A nanobody against a plant proteinase inhibitor, worked step by step

The target is a proteinase inhibitor from flowering plants, possibly one domain of a longer protein: MSGCPVGKNSWPELVGKDGEGAKTTIERENSNVDAIVLLDGTPVTRDFRCDRVWVWVDSNGHVVRPPTIG
The binder is a nanobody of 120 residues, which starts as: EVQLAESGGGLVEPGGSLRLSCAASGRTDGIYQMGWGRQAPGKQRELVATITSKGYTDYVDSVKGRFTISRDNAKNTVYLQMNSLKPEDTAVYYCNALVRGPTGIAEYSWGQGTQVTVSS

The predicted pose of the binder on its target:
């Protein structure tokens, strides 16, 4: 877990926003990450990564949790 | 749509090795990660190993140290090297990919499966 670059690593301001727009914002604000939009509840790997942000959305495509590096 | 084609399954004795291959074709530009799942008779399908486009890997605990996932990015192909095979590894092994869907929401795509049987 330690060893991630310092800098912005969480986007709580994006909760409620459109998932695709959130992905664009995240990748613009941190060019080292891929933001991946998933329907909330989709099974994912248990690993931690410094180059990934899960963007969890509801059935309408709106972000339901603060996107965070992990 | 992404198509996933598995190969390399078969019958092997305990302690043996197999190497599975999975080639992705079709709309491969949206693949975030690829991996392998397996389904043993009477059990639910489980994720076994995952590899990302940047090479990060993860494994279910029961295969750590025995299985190695690798990727050839130029060919959109992933491999699963399975060593020290046990009867408990007997299952249909399915390739998967986490793929960006038409709405931007990622979804898993799964292959047709390849049988691995470990039996003395």
């Amino acid at each position: 877990m330690s060893g991630c670059p310092v800098g912005k690593n969480s986007w709580p301001e994006l909760v409620g926003k459109d998932g695709e727009g959130a992905k664009t914002t995240i990748e613009r604000e941190n060019s080292n990450v891929d933001a991946i939009v998933l329907l909330d509840g989709t099974p994912v790997t248990r690993d931690f990564r410094c180059d990934r942000v899960w963007v969890w959305v509801d059935s309408n495509g709106h972000v339901v949790r603060p996107p965070t590096i992990g | 749509e992404v198509q996933l084609a598995e190969s390399g399954g078969g019958l092997v004795e305990p302690g043996g090795s197999l190497r599975l291959s999975c080639a992705a074709s079709g709309r491969t530009d949206g693949i975030y990660q690829m991996g392998w799942g397996r389904q043993a008779p009477g059990k639910q399908r489980e994720l076994v190993a995952t590899i990302t486009s940047k090479g990060y890997t993860d494994y279910v605990d029961s295969v750590k140290g025995r299985f190695t996932i690798s990727r050839d990015n130029a060919k959109n192909t992933v491999y699963l090297q399975m060593n020290s095979l046990k009867p408990e590894d007997t299952a249909v092994y399915y390739c998967n990919a986490l793929v960006r869907g038409p709405t931007g929401i990622a979804e898993y795509s799964w292959g047709q499966g390849t049988q691995v049987t470990v039996s003395s």

Numbering runs sequentially along each chain as shown. No laboratory test stands behind what follows: the structures and the effects on binding are all computed by models.

The site on the target centres on a strand running from Asp34 to Leu39. Ile36, Val37 and Leu38 offer a greasy surface, extended by Trp54 and Val57. Around it lies a charged rim: Glu20 and Lys23 on a helix, Asp34 at the strand's start, and Asp47, Arg49, Asp51 and Arg52 on the far side. The nanobody meets this site with its three binding loops, CDR1, CDR2 and CDR3. Each step below makes one or more replacements in the best design so far, called the baseline.

Step 1 makes Tyr56→Arg + Leu98→Phe + Arg100→Tyr, the first in CDR2 and the others in CDR3. The trio underperforms the baseline by a wide margin in silico, so the baseline stays. There, Tyr56 lies against the target's Arg49 and Asp51, Leu98 against Leu38 and Trp54, and Arg100 forms a salt bridge with Glu20. The variant has no reliable modelled placement. Losing the positive charge opposite Glu20 may contribute, but the three effects cannot be separated.

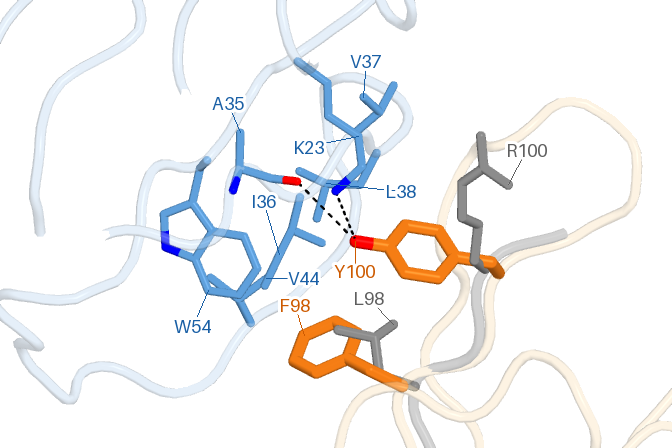
Leu98→Phe and Arg100→Tyr, with the old side chains in gray, the new ones in orange, and target residues including Lys23, Ile36, Leu38 and Trp54 in blue. Here and below, any dashes link polar atoms that lie close in one sampled model; some don't hold up in repeat predictions, and the text doesn't count them.

Step 2 makes Gln33→Glu in CDR1. It performs about level with the baseline in silico and is not carried forward. Gln33 only grazes the target's Arg52 and Trp54, whereas Glu33 forms a salt bridge with Arg52. Elsewhere, Tyr108 loses its hydrogen bond to the backbone of Pro43, which may offset the new charge pairing.

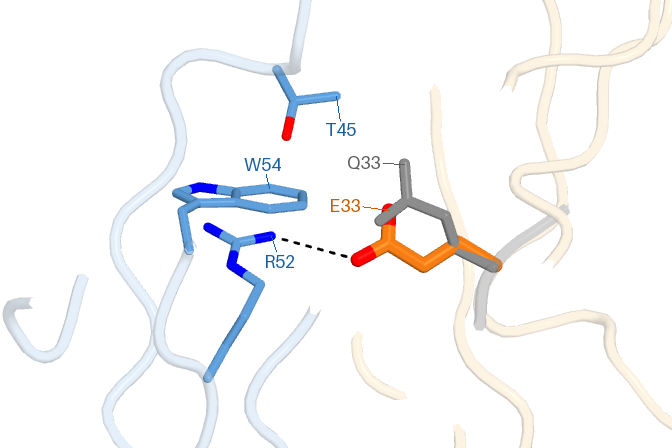
Gln33→Glu, shown with the target's Thr45, Arg52 and Trp54.

Step 3 makes Ile105→Ser in CDR3. A loss is predicted, and the baseline stays. Ile105 nestles among the target's Leu38, Leu39 and Val57; for Ser105 the model finds no dependable position. A small polar side chain probably cannot replace the greasy contact that isoleucine makes here.

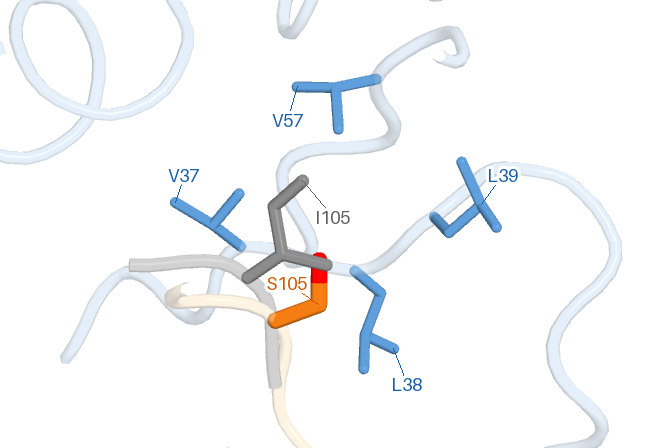
Ile105→Ser, shown with the target's Val37, Leu38, Leu39 and Val57.

Step 4 makes Tyr56→Trp + Leu98→Tyr. The pair is expected to hurt binding badly, and the baseline is kept. It gives up Tyr56 against Arg49 and Asp51 and Leu98 against Leu38 and Trp54, with no trustworthy arrangement in return. Both new side chains are larger, so crowding is a plausible cause, though neither replacement is tested alone.

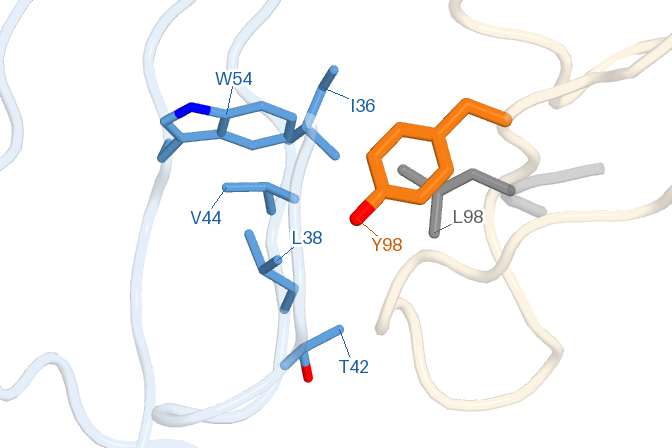
Leu98→Tyr, shown with the target's Ile36, Leu38, Thr42, Val44 and Trp54.

Step 5 makes Ile105→Trp + Tyr108→Lys, both in CDR3. A large loss is predicted, and the baseline does not change. In it, Ile105 fills the space by Leu38, Leu39 and Val57, while Tyr108 rests on Thr42 and its side chain hydrogen-bonds to the backbone of Pro43. The variant's pose is too uncertain to read. Tryptophan may simply be too big for the isoleucine's place, but the lysine could equally be at fault.

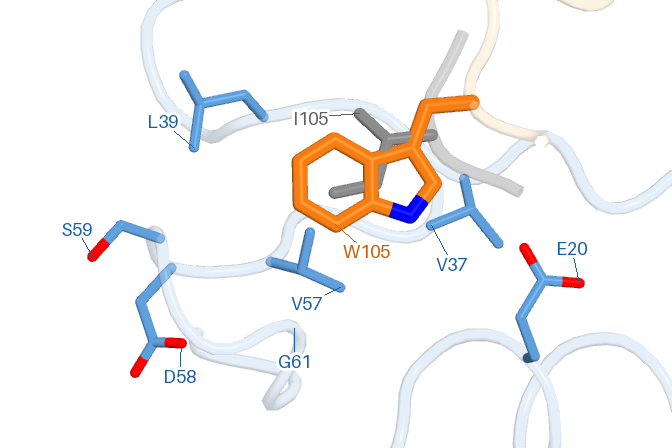
Ile105→Trp, shown with target residues including Glu20, Val37, Leu39 and Val57.

Step 6 makes Tyr32→Trp + Leu98→Phe + Tyr108→Met, spread over CDR1 and CDR3. In silico the trio falls far short of the baseline, which remains. Tyr32 covers the target's Ile36, Leu98 meets Leu38 and Trp54, and Tyr108 reaches Thr42 and Pro43. All three new side chains are greasy, yet the model cannot settle them. Greasiness alone is evidently not enough, and the contacts do not show which change matters most.

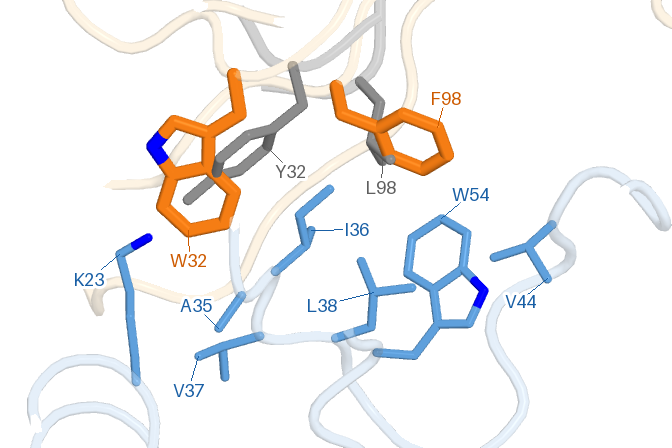
Tyr32→Trp and Leu98→Phe, shown with target residues including Lys23, Ile36, Leu38 and Trp54.

Step 7 makes Tyr32→Arg in CDR1. It underperforms in silico, and the baseline stands. Tyr32 lies over Ile36, and Arg32 has no confidently modelled contact to replace that. A positive charge is probably unwelcome here, with the target's Lys23 nearby.

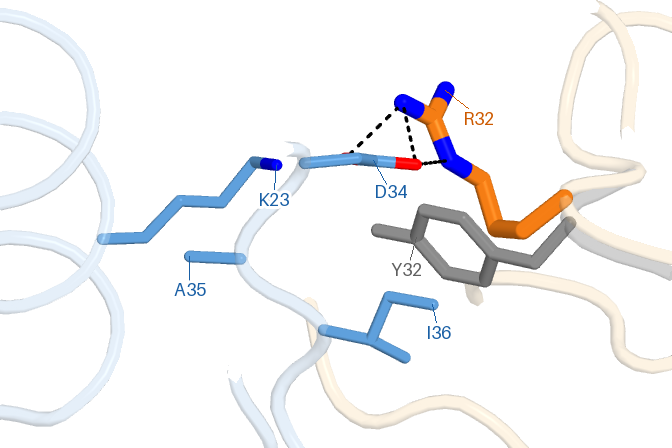
Tyr32→Arg, shown with the target's Lys23, Asp34, Ala35 and Ile36.

Step 8 makes Tyr59→Gly at the edge of CDR2. Hardly any change is predicted, and the baseline is retained. Neither Tyr59 nor Gly59 holds a steady contact with the target, so there is little to lose directly. Small shifts occur elsewhere: Thr50 gains a hydrogen bond to Arg49, while Tyr108 loses the one to the backbone of Pro43.

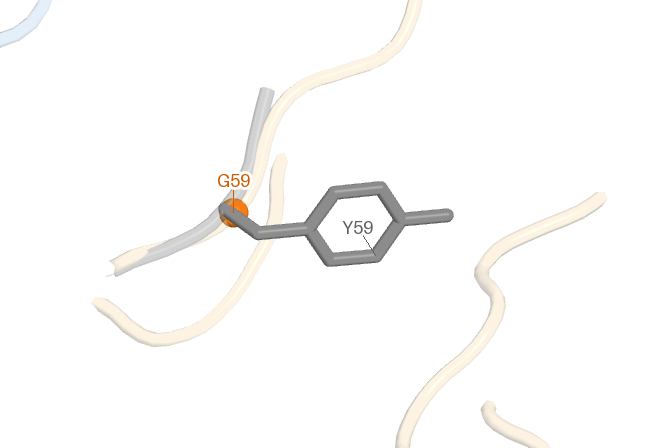
Tyr59→Gly, with the old binder laid onto the new pose and no target residue close enough to be drawn.

Step 9 makes Thr50→Asn in CDR2. The result is on a par with the baseline in silico, and the replacement is not kept. Thr50 rests against the target's Thr45; Asn50 makes only marginal contact with Thr45 and Asp47. The original contact is small, which may be why weakening it costs so little.

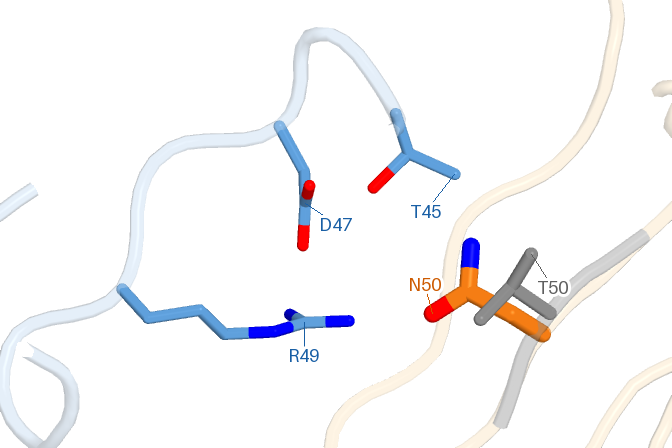
Thr50→Asn, shown with the target's Thr45, Asp47 and Arg49.

Step 10 makes Tyr56→Ile + Leu98→Pro. The pair is predicted to be much worse than the baseline, which carries on. Once more the contacts to Arg49 and Asp51 from position 56, and to Leu38 and Trp54 from position 98, give way to an unreliable pose. Proline's rigidity may disturb CDR3, but the pairing leaves the blame open.

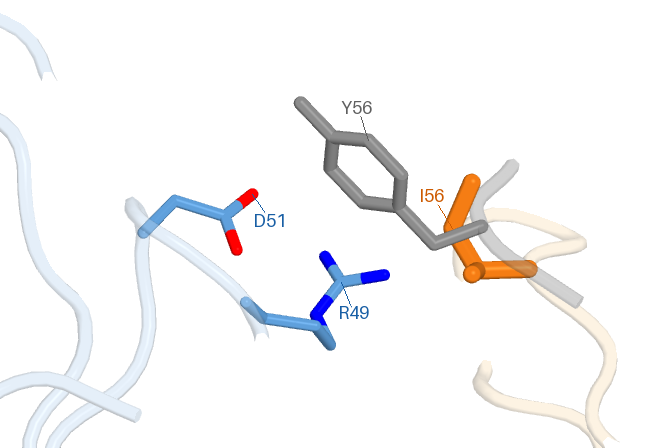
Tyr56→Ile, shown with the target's Arg49 and Asp51.

Step 11 makes Asp58→Ser in CDR2. It outperforms the baseline in silico and becomes the new baseline. Asp58 sits against the target's Asp47, placing two negative charges close together. Ser58 keeps the contact without the charge, and relief from that repulsion is the likely reason for the gain. Leu47 also comes to rest on Thr45, and Tyr108 on Pro43.

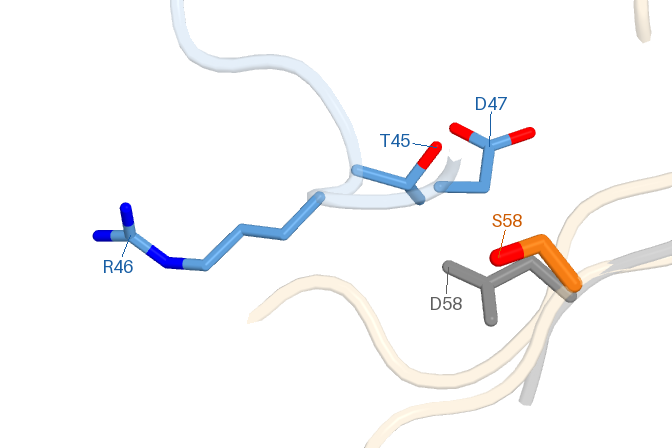
Asp58→Ser, shown with the target's Thr45, Arg46 and Asp47.

Step 12 makes Ser58→His + Ile105→Met + Tyr108→Lys. The trio is expected to hurt severely, and the baseline with Ser58 remains. At stake are Ser58 against Asp47, Ile105 against Leu38, Leu39 and Val57, and Tyr108 against Thr42 and Pro43. None has a credible modelled replacement. Exchanging the aromatic ring at 108 for a charged chain may be costly, but no single change can be held responsible.

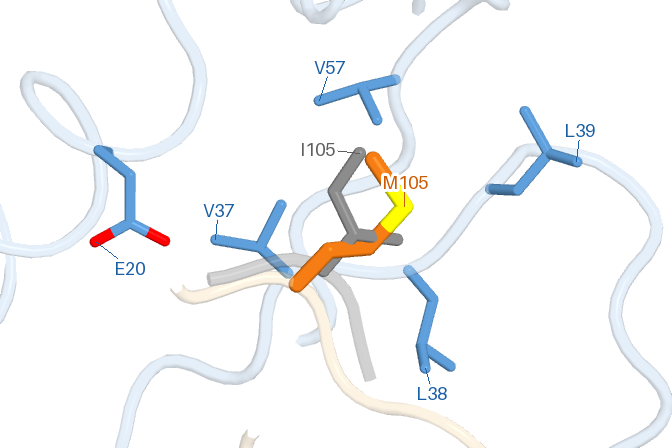
Ile105→Met, shown with the target's Glu20, Val37, Leu38, Leu39 and Val57.

Step 13 makes Gln33→Glu + Ser53→Arg + Lys54→Arg, in CDR1 and CDR2. A gain is predicted, and all three pass into the new baseline. Glu33 forms a salt bridge with Arg52, where Gln33 merely grazed Trp54. Arg53 pairs with Asp34, which Ser53 did not steadily reach. Lys54 touched Asp34 and Asp51 only lightly; Arg54 forms a salt bridge with Asp34, lies against Asn32, Val33 and Asp51, and hydrogen-bonds through its side chain to the backbone of Val33. Better charge matching probably explains the gain, though the shares are unknown. Tyr32 also gains a hydrogen bond to Lys23, while Tyr108 loses its bond to the backbone of Pro43.

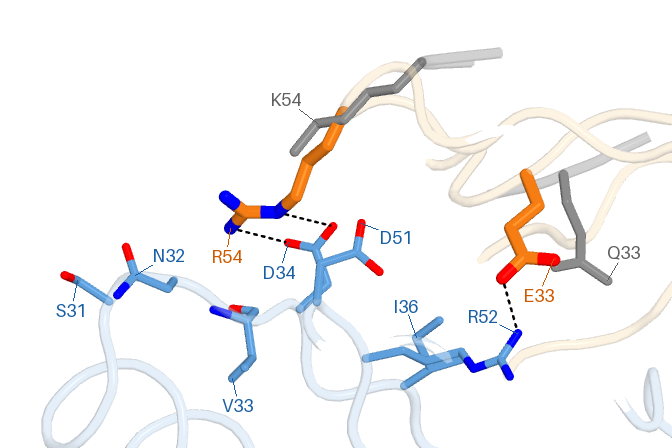
Gln33→Glu and Lys54→Arg, shown with target residues including Asn32, Val33, Asp34, Asp51 and Arg52.

Step 14 makes Tyr32→Lys + Ala106→Leu, in CDR1 and CDR3. It underperforms by a wide margin in silico, and the baseline holds. Tyr32 hydrogen-bonds to the target's Lys23 and covers Ile36; Ala106 pairs backbone to backbone with Val37 and touches Leu38. No firm pose emerges for the variant. Lys32 would bring a positive charge near Lys23, a likely penalty, but the bulkier Leu106 may also contribute.

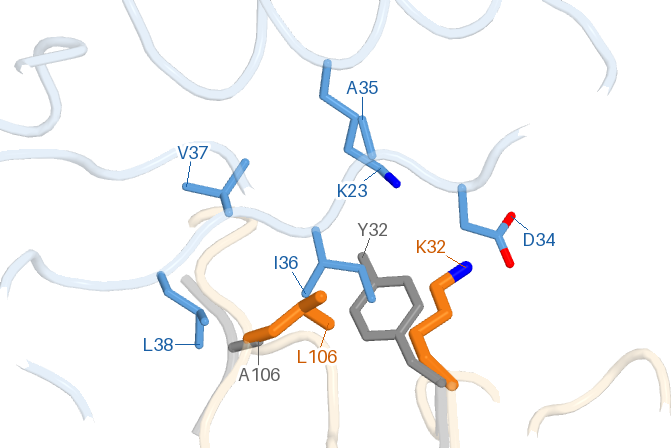
Tyr32→Lys and Ala106→Leu, with the variant laid onto the earlier design's pose and target residues including Lys23, Ile36, Val37 and Leu38 drawn.

Step 15 makes Thr52→Ser + Tyr56→Ser, both in CDR2. The pair is expected to help, and both serines enter the new baseline. Thr52 only brushed Arg49 and Asp51, whereas Ser52 hydrogen-bonds to Asp51. Tyr56 lay against the same two residues, with a backbone hydrogen bond to Arg49; Ser56 just skims them. Arg54 adds a hydrogen bond to the backbone of Asn32. Smaller side chains may let CDR2 settle more favourably, but the pair does not show which serine helps.

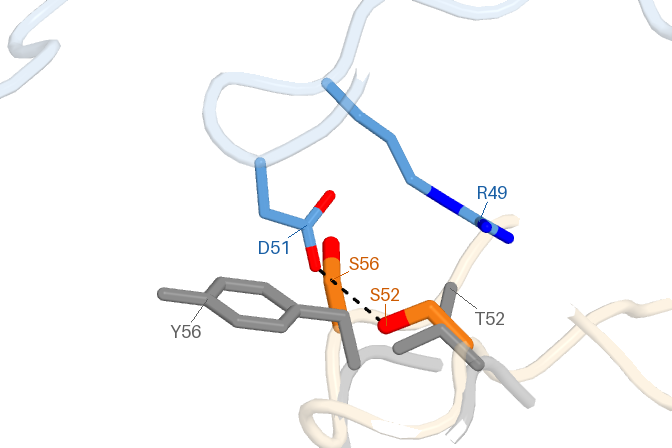
Thr52→Ser and Tyr56→Ser, shown with the target's Arg49 and Asp51.

Step 16 makes Glu33→Gln + Arg53→Ser + Ser56→Tyr. A loss is predicted, and the baseline is unchanged. Glu33's salt bridges with Arg49 and Arg52 shrink to a hydrogen bond to Arg49, and Arg53's salt bridge with Asp34 becomes a hydrogen bond. Tyr56 regains contact with Asp51, and Tyr108 its hydrogen bond to the backbone of Pro43, but Tyr32 loses its bond to Lys23. The lost charge pairs are the likeliest cause, although the three changes are not separated.

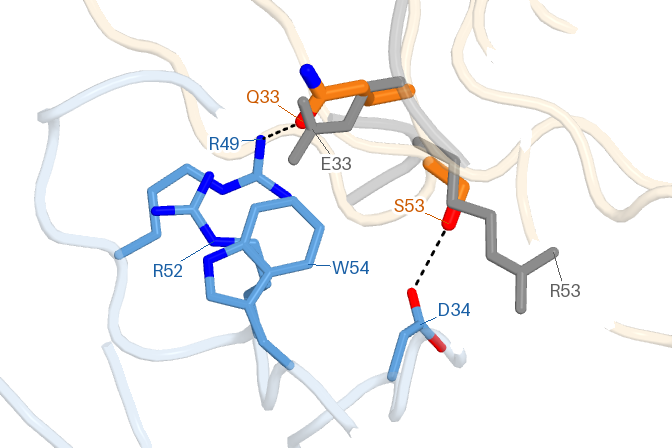
Glu33→Gln and Arg53→Ser, shown with the target's Asp34, Arg49, Arg52 and Trp54.

The best design is therefore the baseline from step 15, which carries Gln33→Glu, Thr52→Ser, Ser53→Arg, Lys54→Arg, Tyr56→Ser and Asp58→Ser: EVQLAESGGGLVEPGGSLRLSCAASGRTDGIYEMGWGRQAPGKQRELVATISRRGSTSYVDSVKGRFTISRDNAKNTVYLQMNSLKPEDTAVYYCNALVRGPTGIAEYSWGQGTQVTVSS
It outperforms the starting design by a wide margin in silico, and its modelled interface is held with moderate confidence.

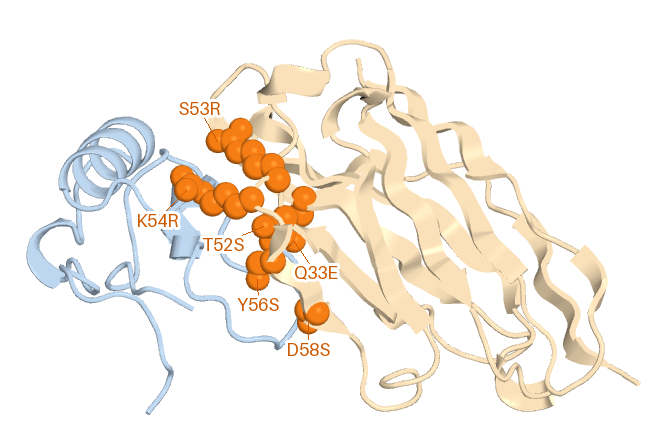
The whole complex, with the target in pale blue, the binder in pale orange, and the side chains that differ from the starting design as orange spheres.

What does this target want from a binder? The predictions favor a greasy centre and a charge-matched rim. At the centre, position 105 favors isoleucine: serine alone is predicted to hurt, and tryptophan and methionine appear only in losing combinations. Leu98, Ala106 and Tyr108 are best kept, though more tentatively, since they were changed only alongside other residues. Position 32 favors tyrosine, which covers Ile36 and can reach Lys23; arginine alone is predicted to hurt.

At the rim, the predictions favor arginines at 53 and 54 facing Asp34, and glutamate at 33 facing Arg49 and Arg52. Glutamate alone changed little, so its value may depend on its neighbours. Arg100, opposite Glu20, is worth keeping, though it too was tested only in company. Position 58 favors a small uncharged serine beside Asp47; a negative charge there is best avoided. Serines at 52 and 56 do well as a pair, while positions 50 and 59 tolerate the single changes tried. Above all, the predictions advise against placing like charges together at the rim, or trading well-fitted greasy side chains at the centre for polar or bulkier ones.